A minibinder against a GIY-YIG domain-containing protein

The surface this binder covers has two neighboring parts: an exposed strand near the target's C-terminus, and the helices beside it. The target is a GIY-YIG domain-containing protein from the TACK group of archaea. Everything here is computed rather than measured, with each mutation's effect inferred from a predicted structure of the complex.

Target sequence: MMYLDRWEPLVRLLPAKGVYALIVMIPLSLTFKAGGLKEVSLSEGLYIYVGSALGQGLLPRRVARHLSFFKKLRWHVDYLLTLRCVKVVGVVASYVHEKLECDLVRKLLLKGFKPTVRGFGSSDCRCYSHLLLSPSQEVKPTTLLVEEAIRELGAEPMSVFLENLKKTQYLKSYE

Starting binder, 79 residues: MKRLIAIETKDGFGIFQLTAEQLNKLHKGKVKNKEEFVEEMEKAAEENKNLPLEEQADKLAEAFKKFVPGVKPEKFKEQ

Modelled complex:
């Protein structure tokens, strides 16, 4: 059973479909296996994962699935987000009818984001990677850049900052 | 443009609208009063965890307002 009840408040507020960005905090260098990509190495930093979900009602449930720890591993991002030390600290989403994730990635590259692993999340488009390193280590500046990129595509962004009041220990995290 | 903060507690979730000024206060206020903020929010969540979702959000908003004046809970959309 999917763990959707905990995230129901968020599911009710997100756009029903469109493009989204997860803001992902990686607190130390990681090496992990991401499905068919084999071994992936990422440095410490703040990252953006760009995706889309165009089925009606699909975007909120997919984001909730991304935030859930217990899930069947399907996408490259699942292998990253199920590592204990990795934390999603924000979501930026926009209601759109078109598949804009590659356009969003291109806009973010122009704003100083750097691509990471070739083919991460981009198997059905020509983007090098849908996992990008932010030019900032701070959540607010990173979020504002994503919002700006979405507006430059002619869409209206919605941002959610995610705060967990229980401390998460990143010490002794491996891979 | 809509900016929200989702605050996850042990017993629940609160989602609140943020102005630019409130976002700045969150960064400062949270640091100064972190232990008290955490205690108040967790207490509000635990005491109200059995209420309907919208009432839970209202109770968390009252606790949050002690640290970020003027914050408003986000209304949940009916499905």
């Amino acid at each position: 059973m999917m763990y959707l009840d905990r995230w129901e408040p968020l599911v009710r507020l997100l756009p029903a479909k469109g493009v989204y960005a997860l803001i992902v905090m990686i607190p130390l260098s990681l090496t992990f296996k991401a499905g068919g990509l084999k071994e992936v190495s990422l440095s410490e930093g703040l990252y953006i994962y760009v995706g889309s979900a165009l089925g009606q009602g699909l975007l909120p449930r997919r984001v909730a699935r991304h935030l859930s720890f217990f899930k069947k591993l399907r996408w490259h991002v699942d292998y990253l987000l199920t590592l204990r030390c990795v934390k999603v600290v924000g979501v930026v989403a926009s209601y759109v009818h078109e598949k804009l994730e590659c356009d969003l990635v291109r806009k973010l590259l122009l704003k100083g984001f750097k691509p990471t692993v070739r083919g991460f999340g981009s198997s059905d488009c020509r983007c090098y990677s849908h996992l990008l390193l932010s030019p900032s280590q701070e959540v607010k500046p990173t979020t504002l850049l994503v919002e700006e990129a979405i507006r430059e595509l002619g869409a209206e962004p919605m941002s959610v900052f995610l705060e967990n009041l229980k401390k998460t220990q990143y010490l002794k995290s491996y891979e | 443009m809509k900016r929200l903060i989702a605050i996850e507690t042990k017993d629940g979730f609160g989602i609140f609208q943020l102005t630019a000024e409130q976002l700045n206060k969150l960064h400062k206020g949270k640091v100064k009063n972190k232990e008290e903020f955490v205690e108040e929010m967790e207490k509000a969540a635990e005491e109200n965890k059995n209420l309907p979702l919208e009432e839970q959000a209202d109770k968390l908003a009252e606790a949050f307002k002690k640290f970020v004046p003027g914050v408003k809970p986000e209304k949940f959309k009916e499905q």

The binder's first strand pairs with the target's backbone from Ser159 to Leu165, while its second strand lies against the target helix carrying Pro9, Leu10 and Leu13. Each trial mutates the binder and is compared with the baseline, the best design so far.

1. With Gly12 to Gln and Lys75 to Leu, the binder plausibly binds far worse. Both are loop residues that only graze the target, at Arg6 and Leu13 respectively, yet the variant has no reliable placement. Contacts do not explain this, though the turn may need glycine's flexibility.

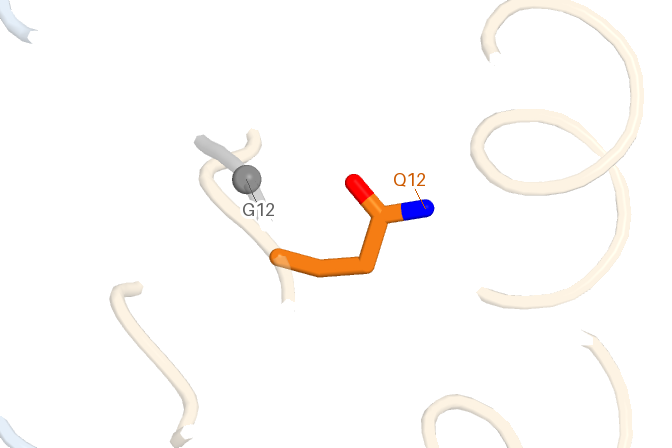
Gly12 to Gln, with no target residue near enough to draw; close-ups show old side chains gray, new ones orange and target residues blue. Dashes in these pictures mark polar contacts in a single prediction; the description keeps to bonds found in a majority of the models.

2. Modelled with the target, Phe13 to Glu with Leu53 to Phe seems a much weaker binder. Phe13, on the second strand, rests on the target's Trp7 and Pro9, and Leu53, in the third helix, also meets Pro9. No dependable pose remains; a charge may suit this nonpolar patch poorly.

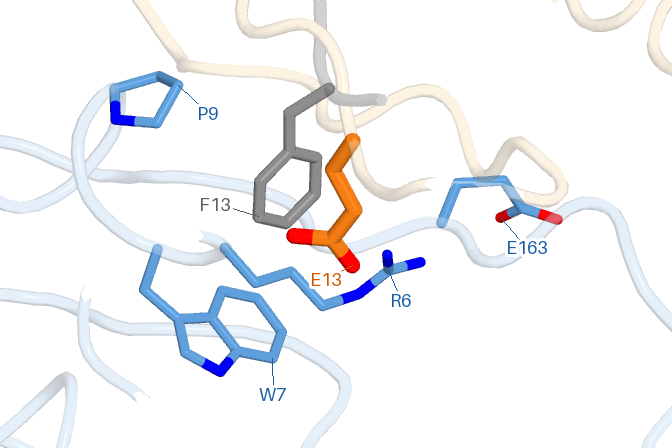
Phe13 to Glu, overlaid on the earlier pose, near target Arg6, Trp7 and Pro9.

3. For Arg3 to Glu with Glu42 to Ala, the model suggests much looser binding. Arg3, on the first strand, forms a salt bridge with the target's Glu147, while Glu42, in the second helix, hardly reaches the target. The docking becomes uncertain, perhaps because acid would now face acid.

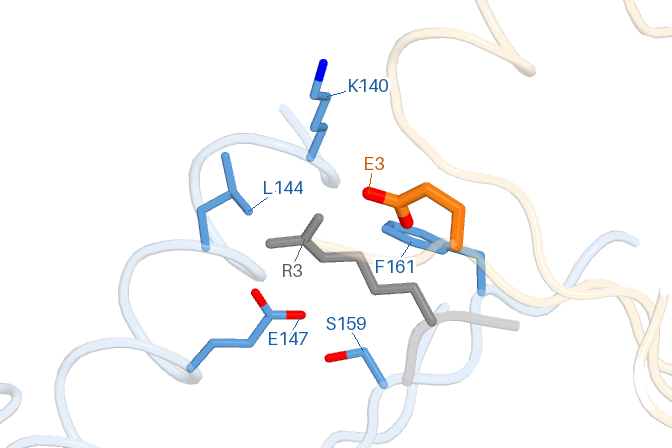
Arg3 to Glu, overlaid on the earlier pose, near target Lys140, Glu147 and Phe161.

4. Arg3 to Lys with Glu74 to Ala falls among the changes predicted to reduce affinity. Lysine keeps the charge but loses the bridge to the target's Glu147, lying against its Phe161 instead. Ala74 scarcely reaches the target's Leu13, which the glutamate contacted. Either loss could matter.

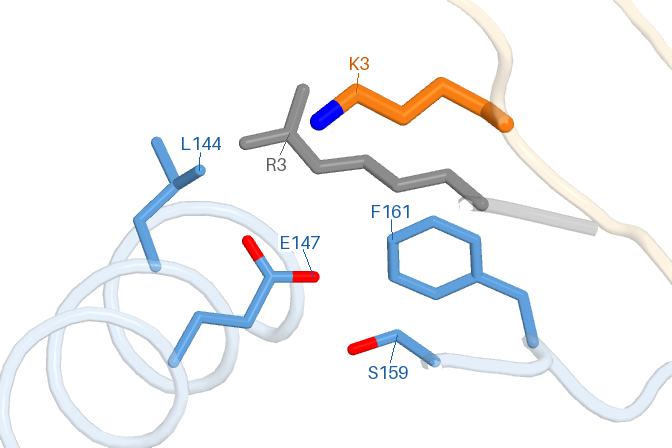
Arg3 to Lys, with target Leu144, Glu147 and Phe161.

5. With Phe13 to Trp and Lys77 to Tyr, computed affinity goes sharply down. Lys77, in the tail, only brushes the target's Arg12 and Leu13, and the variant finds no convincing pose. Tryptophan may fit poorly where phenylalanine meets the target's Pro9, but the tyrosine could also be responsible.

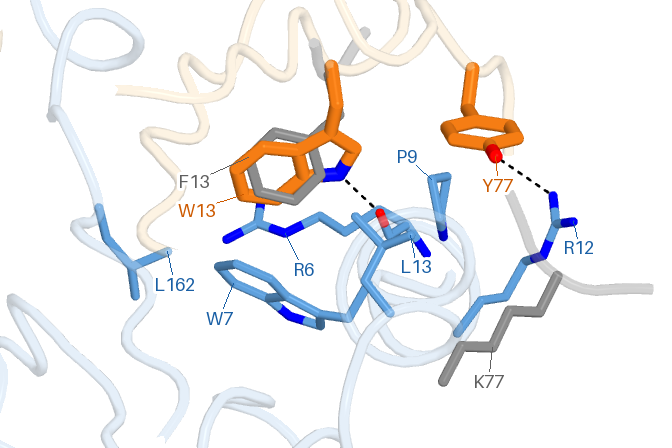
Phe13 to Trp and Lys77 to Tyr, with target Trp7, Pro9, Arg12 and Leu13.

6. For Met1 to Glu with Val38 to Trp, the prediction is a large loss of affinity. Met1 lies against the target's Glu147 and Arg151, and Val38, in the second helix, against its Leu165. The pose is now unresolved, possibly from repulsion at the first site or crowding at the second.

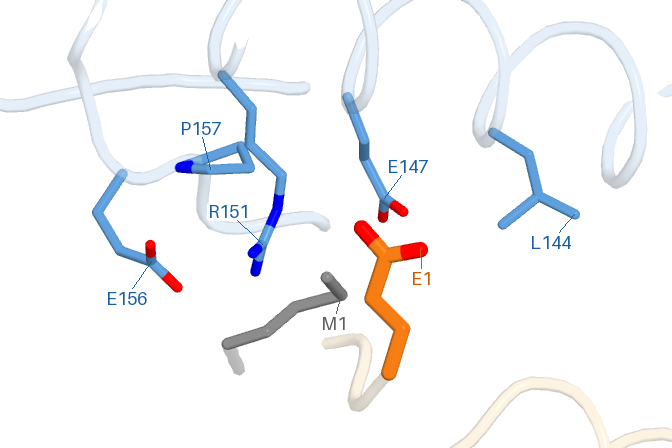
Met1 to Glu, overlaid on the earlier pose, near target Glu147, Arg151 and Glu156.

7. With Lys2 to Arg and Glu8 to Arg, the binder plausibly binds far worse. Both sit on the pairing strand. Lys2 contributes through its backbone, but Glu8 also bridges to the target's Arg6 and hydrogen bonds to its Asn164. Setting arginine against arginine may be why no trustworthy pose emerges.

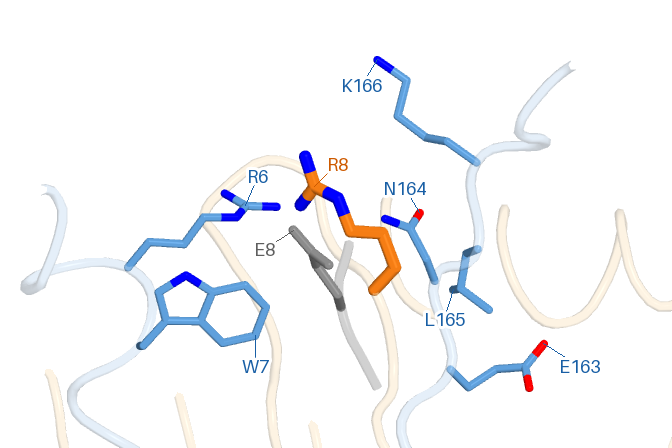
Glu8 to Arg, overlaid on the earlier pose, near target Arg6, Asn164 and Lys166.

8. The variant carrying Ala6 to Tyr and Val38 to Ala seems a stronger binder in the model. Ala6 offers only backbone pairing. Tyrosine keeps that, nestles against the target's Trp7, Leu10 and Leu162, and hydrogen bonds to the backbone of its Arg6. Ala38 draws back from the target's Leu165, so the ring filling a hydrophobic space is the likelier cause. Both mutations enter the baseline.

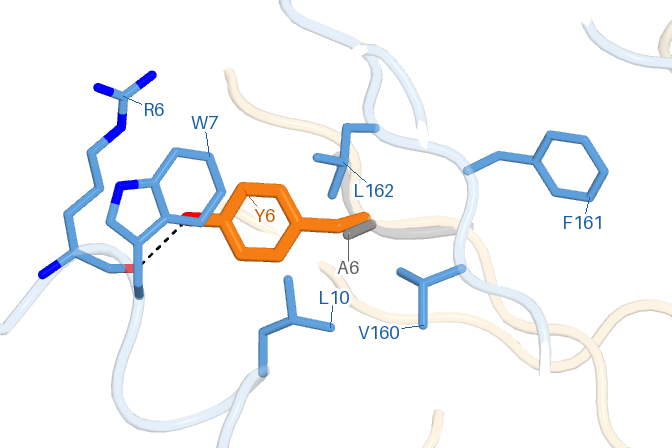
Ala6 to Tyr, with target Arg6, Trp7, Leu10 and Leu162.

9. The model suggests that Lys10 to Phe with Asp11 to Glu greatly loosens binding. In the loop between the binder's strands, Lys10 just grazes the target's Lys166, and Asp11 has no lasting contact. Such marginal contacts do not explain why the variant cannot be placed reliably.

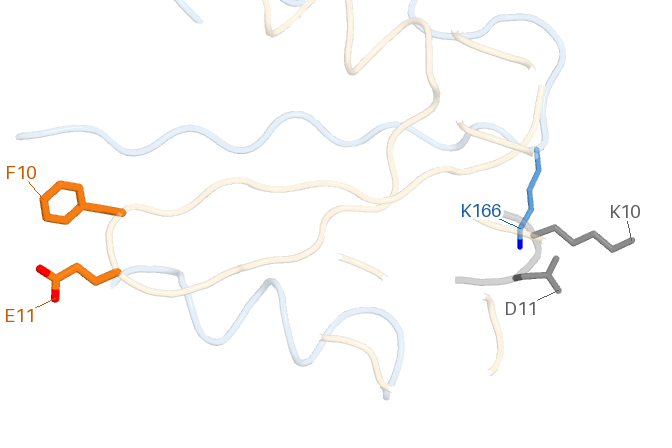
Lys10 to Phe and Asp11 to Glu, overlaid on the earlier pose, near target Lys166.

10. Phe13 to Leu with His27 to Phe is predicted to reduce affinity greatly. Phe13 covers the target's Pro9, while His27, in the first helix, makes no consistent contact here. No firm pose results. Leucine may be a poor substitute for a flat ring against proline, though neither mutation is isolated.

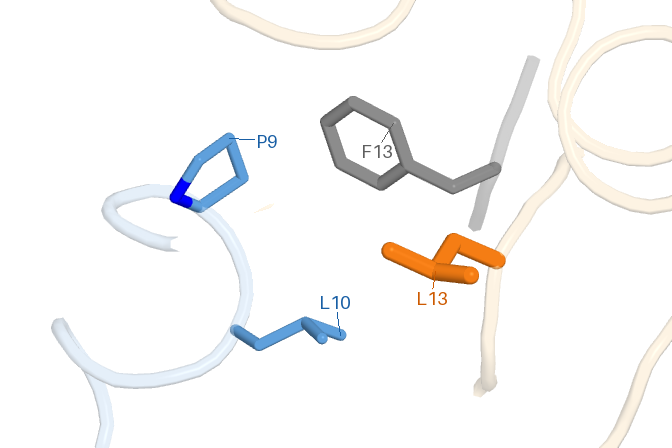
Phe13 to Leu, with target Pro9 and Leu10.

11. With Glu74 to Ile and Phe76 to Leu, computed affinity goes up. In the binder's tail, isoleucine takes over the glutamate's contact with the target's Leu13, while Leu76 largely withdraws from its Pro9. Tyr6 also loses its hydrogen bond to the backbone of the target's Arg6. A nonpolar partner for Leu13 may outweigh these losses. Both mutations are carried forward.

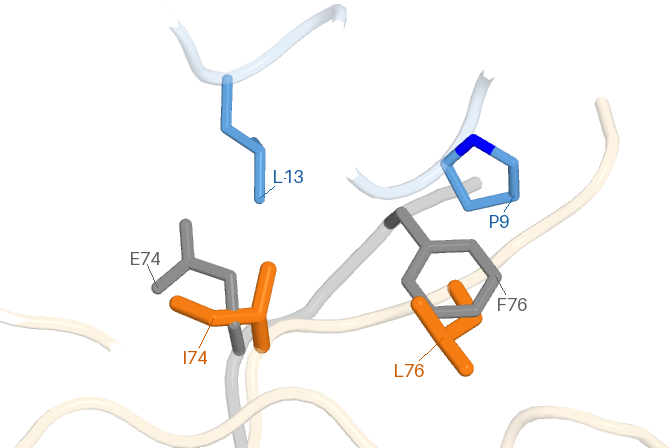
Glu74 to Ile and Phe76 to Leu, with the old binder overlaid on the new pose, near target Pro9 and Leu13.

12. For Asp11 to Glu with His27 to Phe, the prediction is a gain of affinity. Position 11 still stays clear of the target. His27 touches the target's Phe161 in this baseline, and phenylalanine keeps that contact while adding its Lys140. A more hydrophobic ring plausibly suits both the aromatic neighbor and lysine's long carbon chain. Both mutations join the baseline, although each previously appeared in a losing pair.

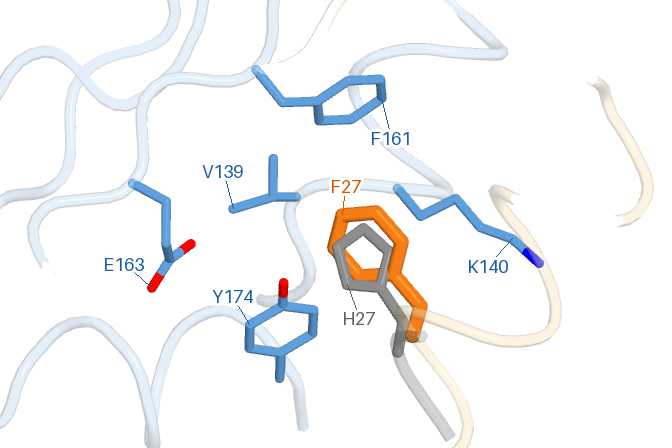
His27 to Phe, with target Val139, Lys140 and Phe161.

13. With Lys10 to Phe and Lys28 to Gly, the binder plausibly binds far worse. Lys10 now lies against the target's Lys166, whereas Lys28 has no stable contact. The placement again becomes uncertain. Phe10 recurs from trial 9, but glycine could also unsettle the first helix.

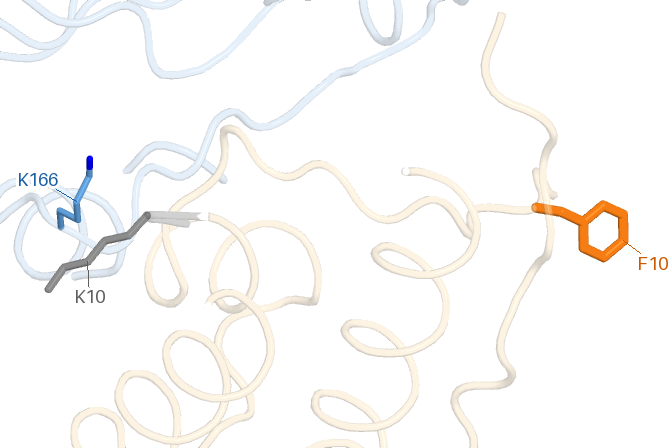
Lys10 to Phe, overlaid on the earlier pose, near target Lys166.

14. Modelled in complex, Lys10 to Phe with Phe13 to Leu seems a much weaker binder. The new residues still touch the target's Lys166 and Pro9 respectively, though the binder's Ile15 loses the target's Leu10. Contacts explain little of so large a drop. Still, every pair containing either mutation has lost, which casts suspicion on both.

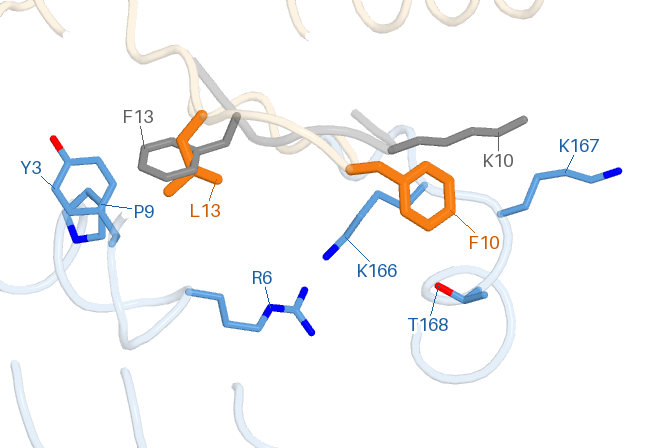
Lys10 to Phe and Phe13 to Leu, with target Arg6, Pro9 and Lys166.

15. For Tyr6 to Ala with Ile15 to Val, the model suggests looser binding. Alanine preserves the strand pairing and touches the target's Leu10, but gives up its Trp7 and Leu162. On the second strand, valine keeps the target's Leu10 but no longer reaches its Leu13. Both truncations probably leave the hydrophobic patch underfilled.

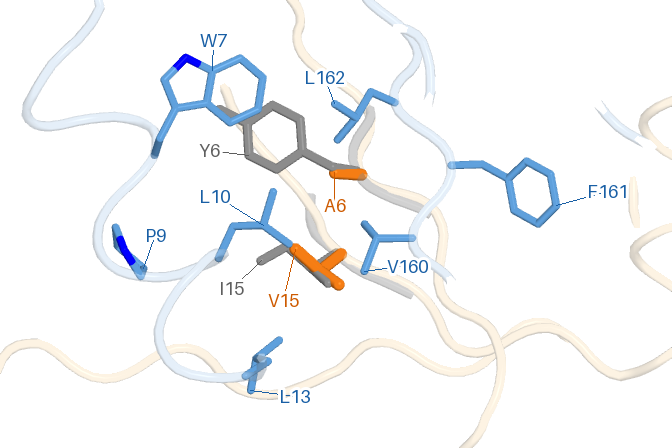
Tyr6 to Ala and Ile15 to Val, with target Trp7, Leu10, Leu13 and Leu162.

16. Glu8 to Ser with Leu23 to Lys is predicted to reduce affinity strongly. Serine trades the salt bridge with the target's Arg6 for a hydrogen bond. In the first helix, Lys23 keeps the target's Phe161 but loses its Lys140, as does the binder's Phe27. Weaker charge pairing and repulsion between lysines could both contribute.

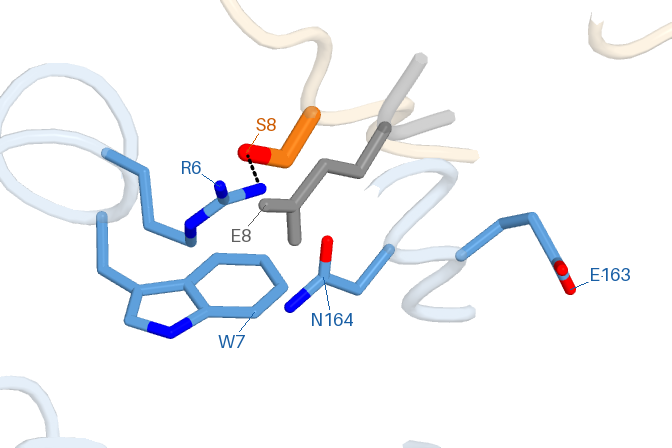
Glu8 to Ser, with target Arg6, Trp7 and Asn164.

17. With Arg3 to Tyr and Tyr6 to Ala, computed affinity goes far down. Tyr3 rests on the target's Phe161 and abandons the bridge to its Glu147. Ala6 retains only backbone pairing, leaving the target's Trp7, Leu10 and Leu162. The drop exceeds that in trial 15, which fits a role for the salt bridge without isolating it.

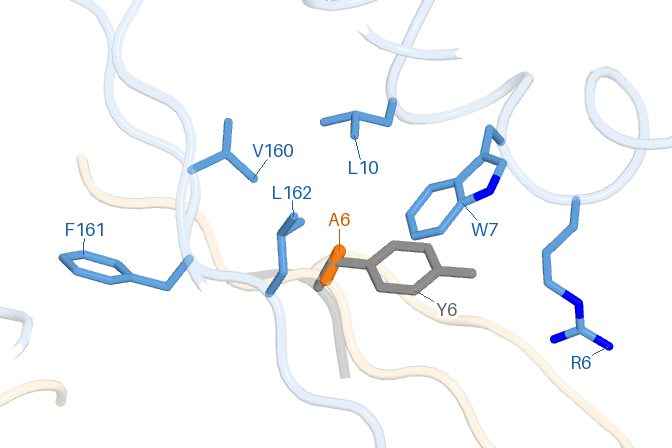
Tyr6 to Ala, with target Trp7, Leu10 and Leu162.

18. For Glu8 to Asp with Leu23 to Asp, the prediction is a large loss of affinity. Asp8 bridges to the target's Arg6 and Lys166 but leaves its Asn164. Asp23 keeps leucine's neighbors and adds a bridge to the target's Lys140. Extra salt bridges thus guarantee nothing: burying charge beside the target's Phe161 may be costly, or aspartate may suit the binder's strand poorly.

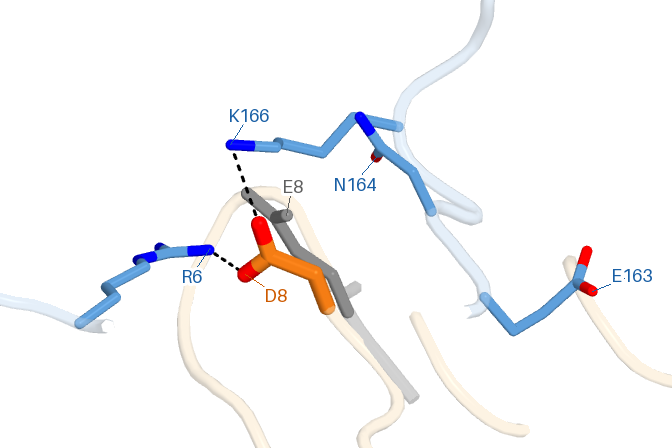
Glu8 to Asp, with target Arg6, Asn164 and Lys166.

The best design is the baseline from trial 12, carrying Tyr6, Glu11, Phe27, Ala38, Ile74 and Leu76. It is predicted to bind far better than the start, with a confidently modelled interface.

Final binder: MKRLIYIETKEGFGIFQLTAEQLNKLFKGKVKNKEEFAEEMEKAAEENKNLPLEEQADKLAEAFKKFVPGVKPIKLKEQ

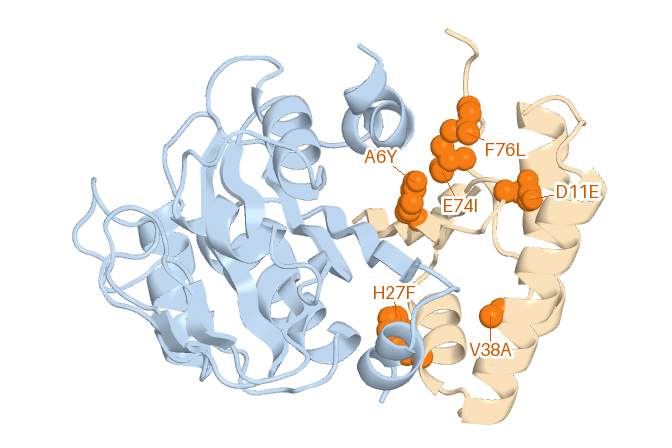
The final complex, with the target pale blue, the binder pale orange and side chains that differ from the start as orange spheres.

So what does this target want? The predictions favor a binder strand paired along the target's Ser159 to Leu165, with hydrophobic side chains on either face. On one side, a large aromatic at binder position 6 meets the target's Trp7, Leu10 and Leu162, while Phe13, Ile15 and Ile74 cover the target's Pro9, Leu10 and Leu13. On the other, the binder's Leu23 and Phe27 cover the target's Lys140 and Phe161, and its second helix rests on the target's Leu165. At the ends of the strand, the predictions favor binder Arg3 facing target Glu147, and binder Glu8 facing target Arg6.

They disfavor replacing either of those charged residues, even with one of like charge, as well as shrinking binder positions 6 and 15, charging position 23, replacing Phe13, or putting phenylalanine at position 10. Because every trial changes two residues together, each of these preferences remains an inference.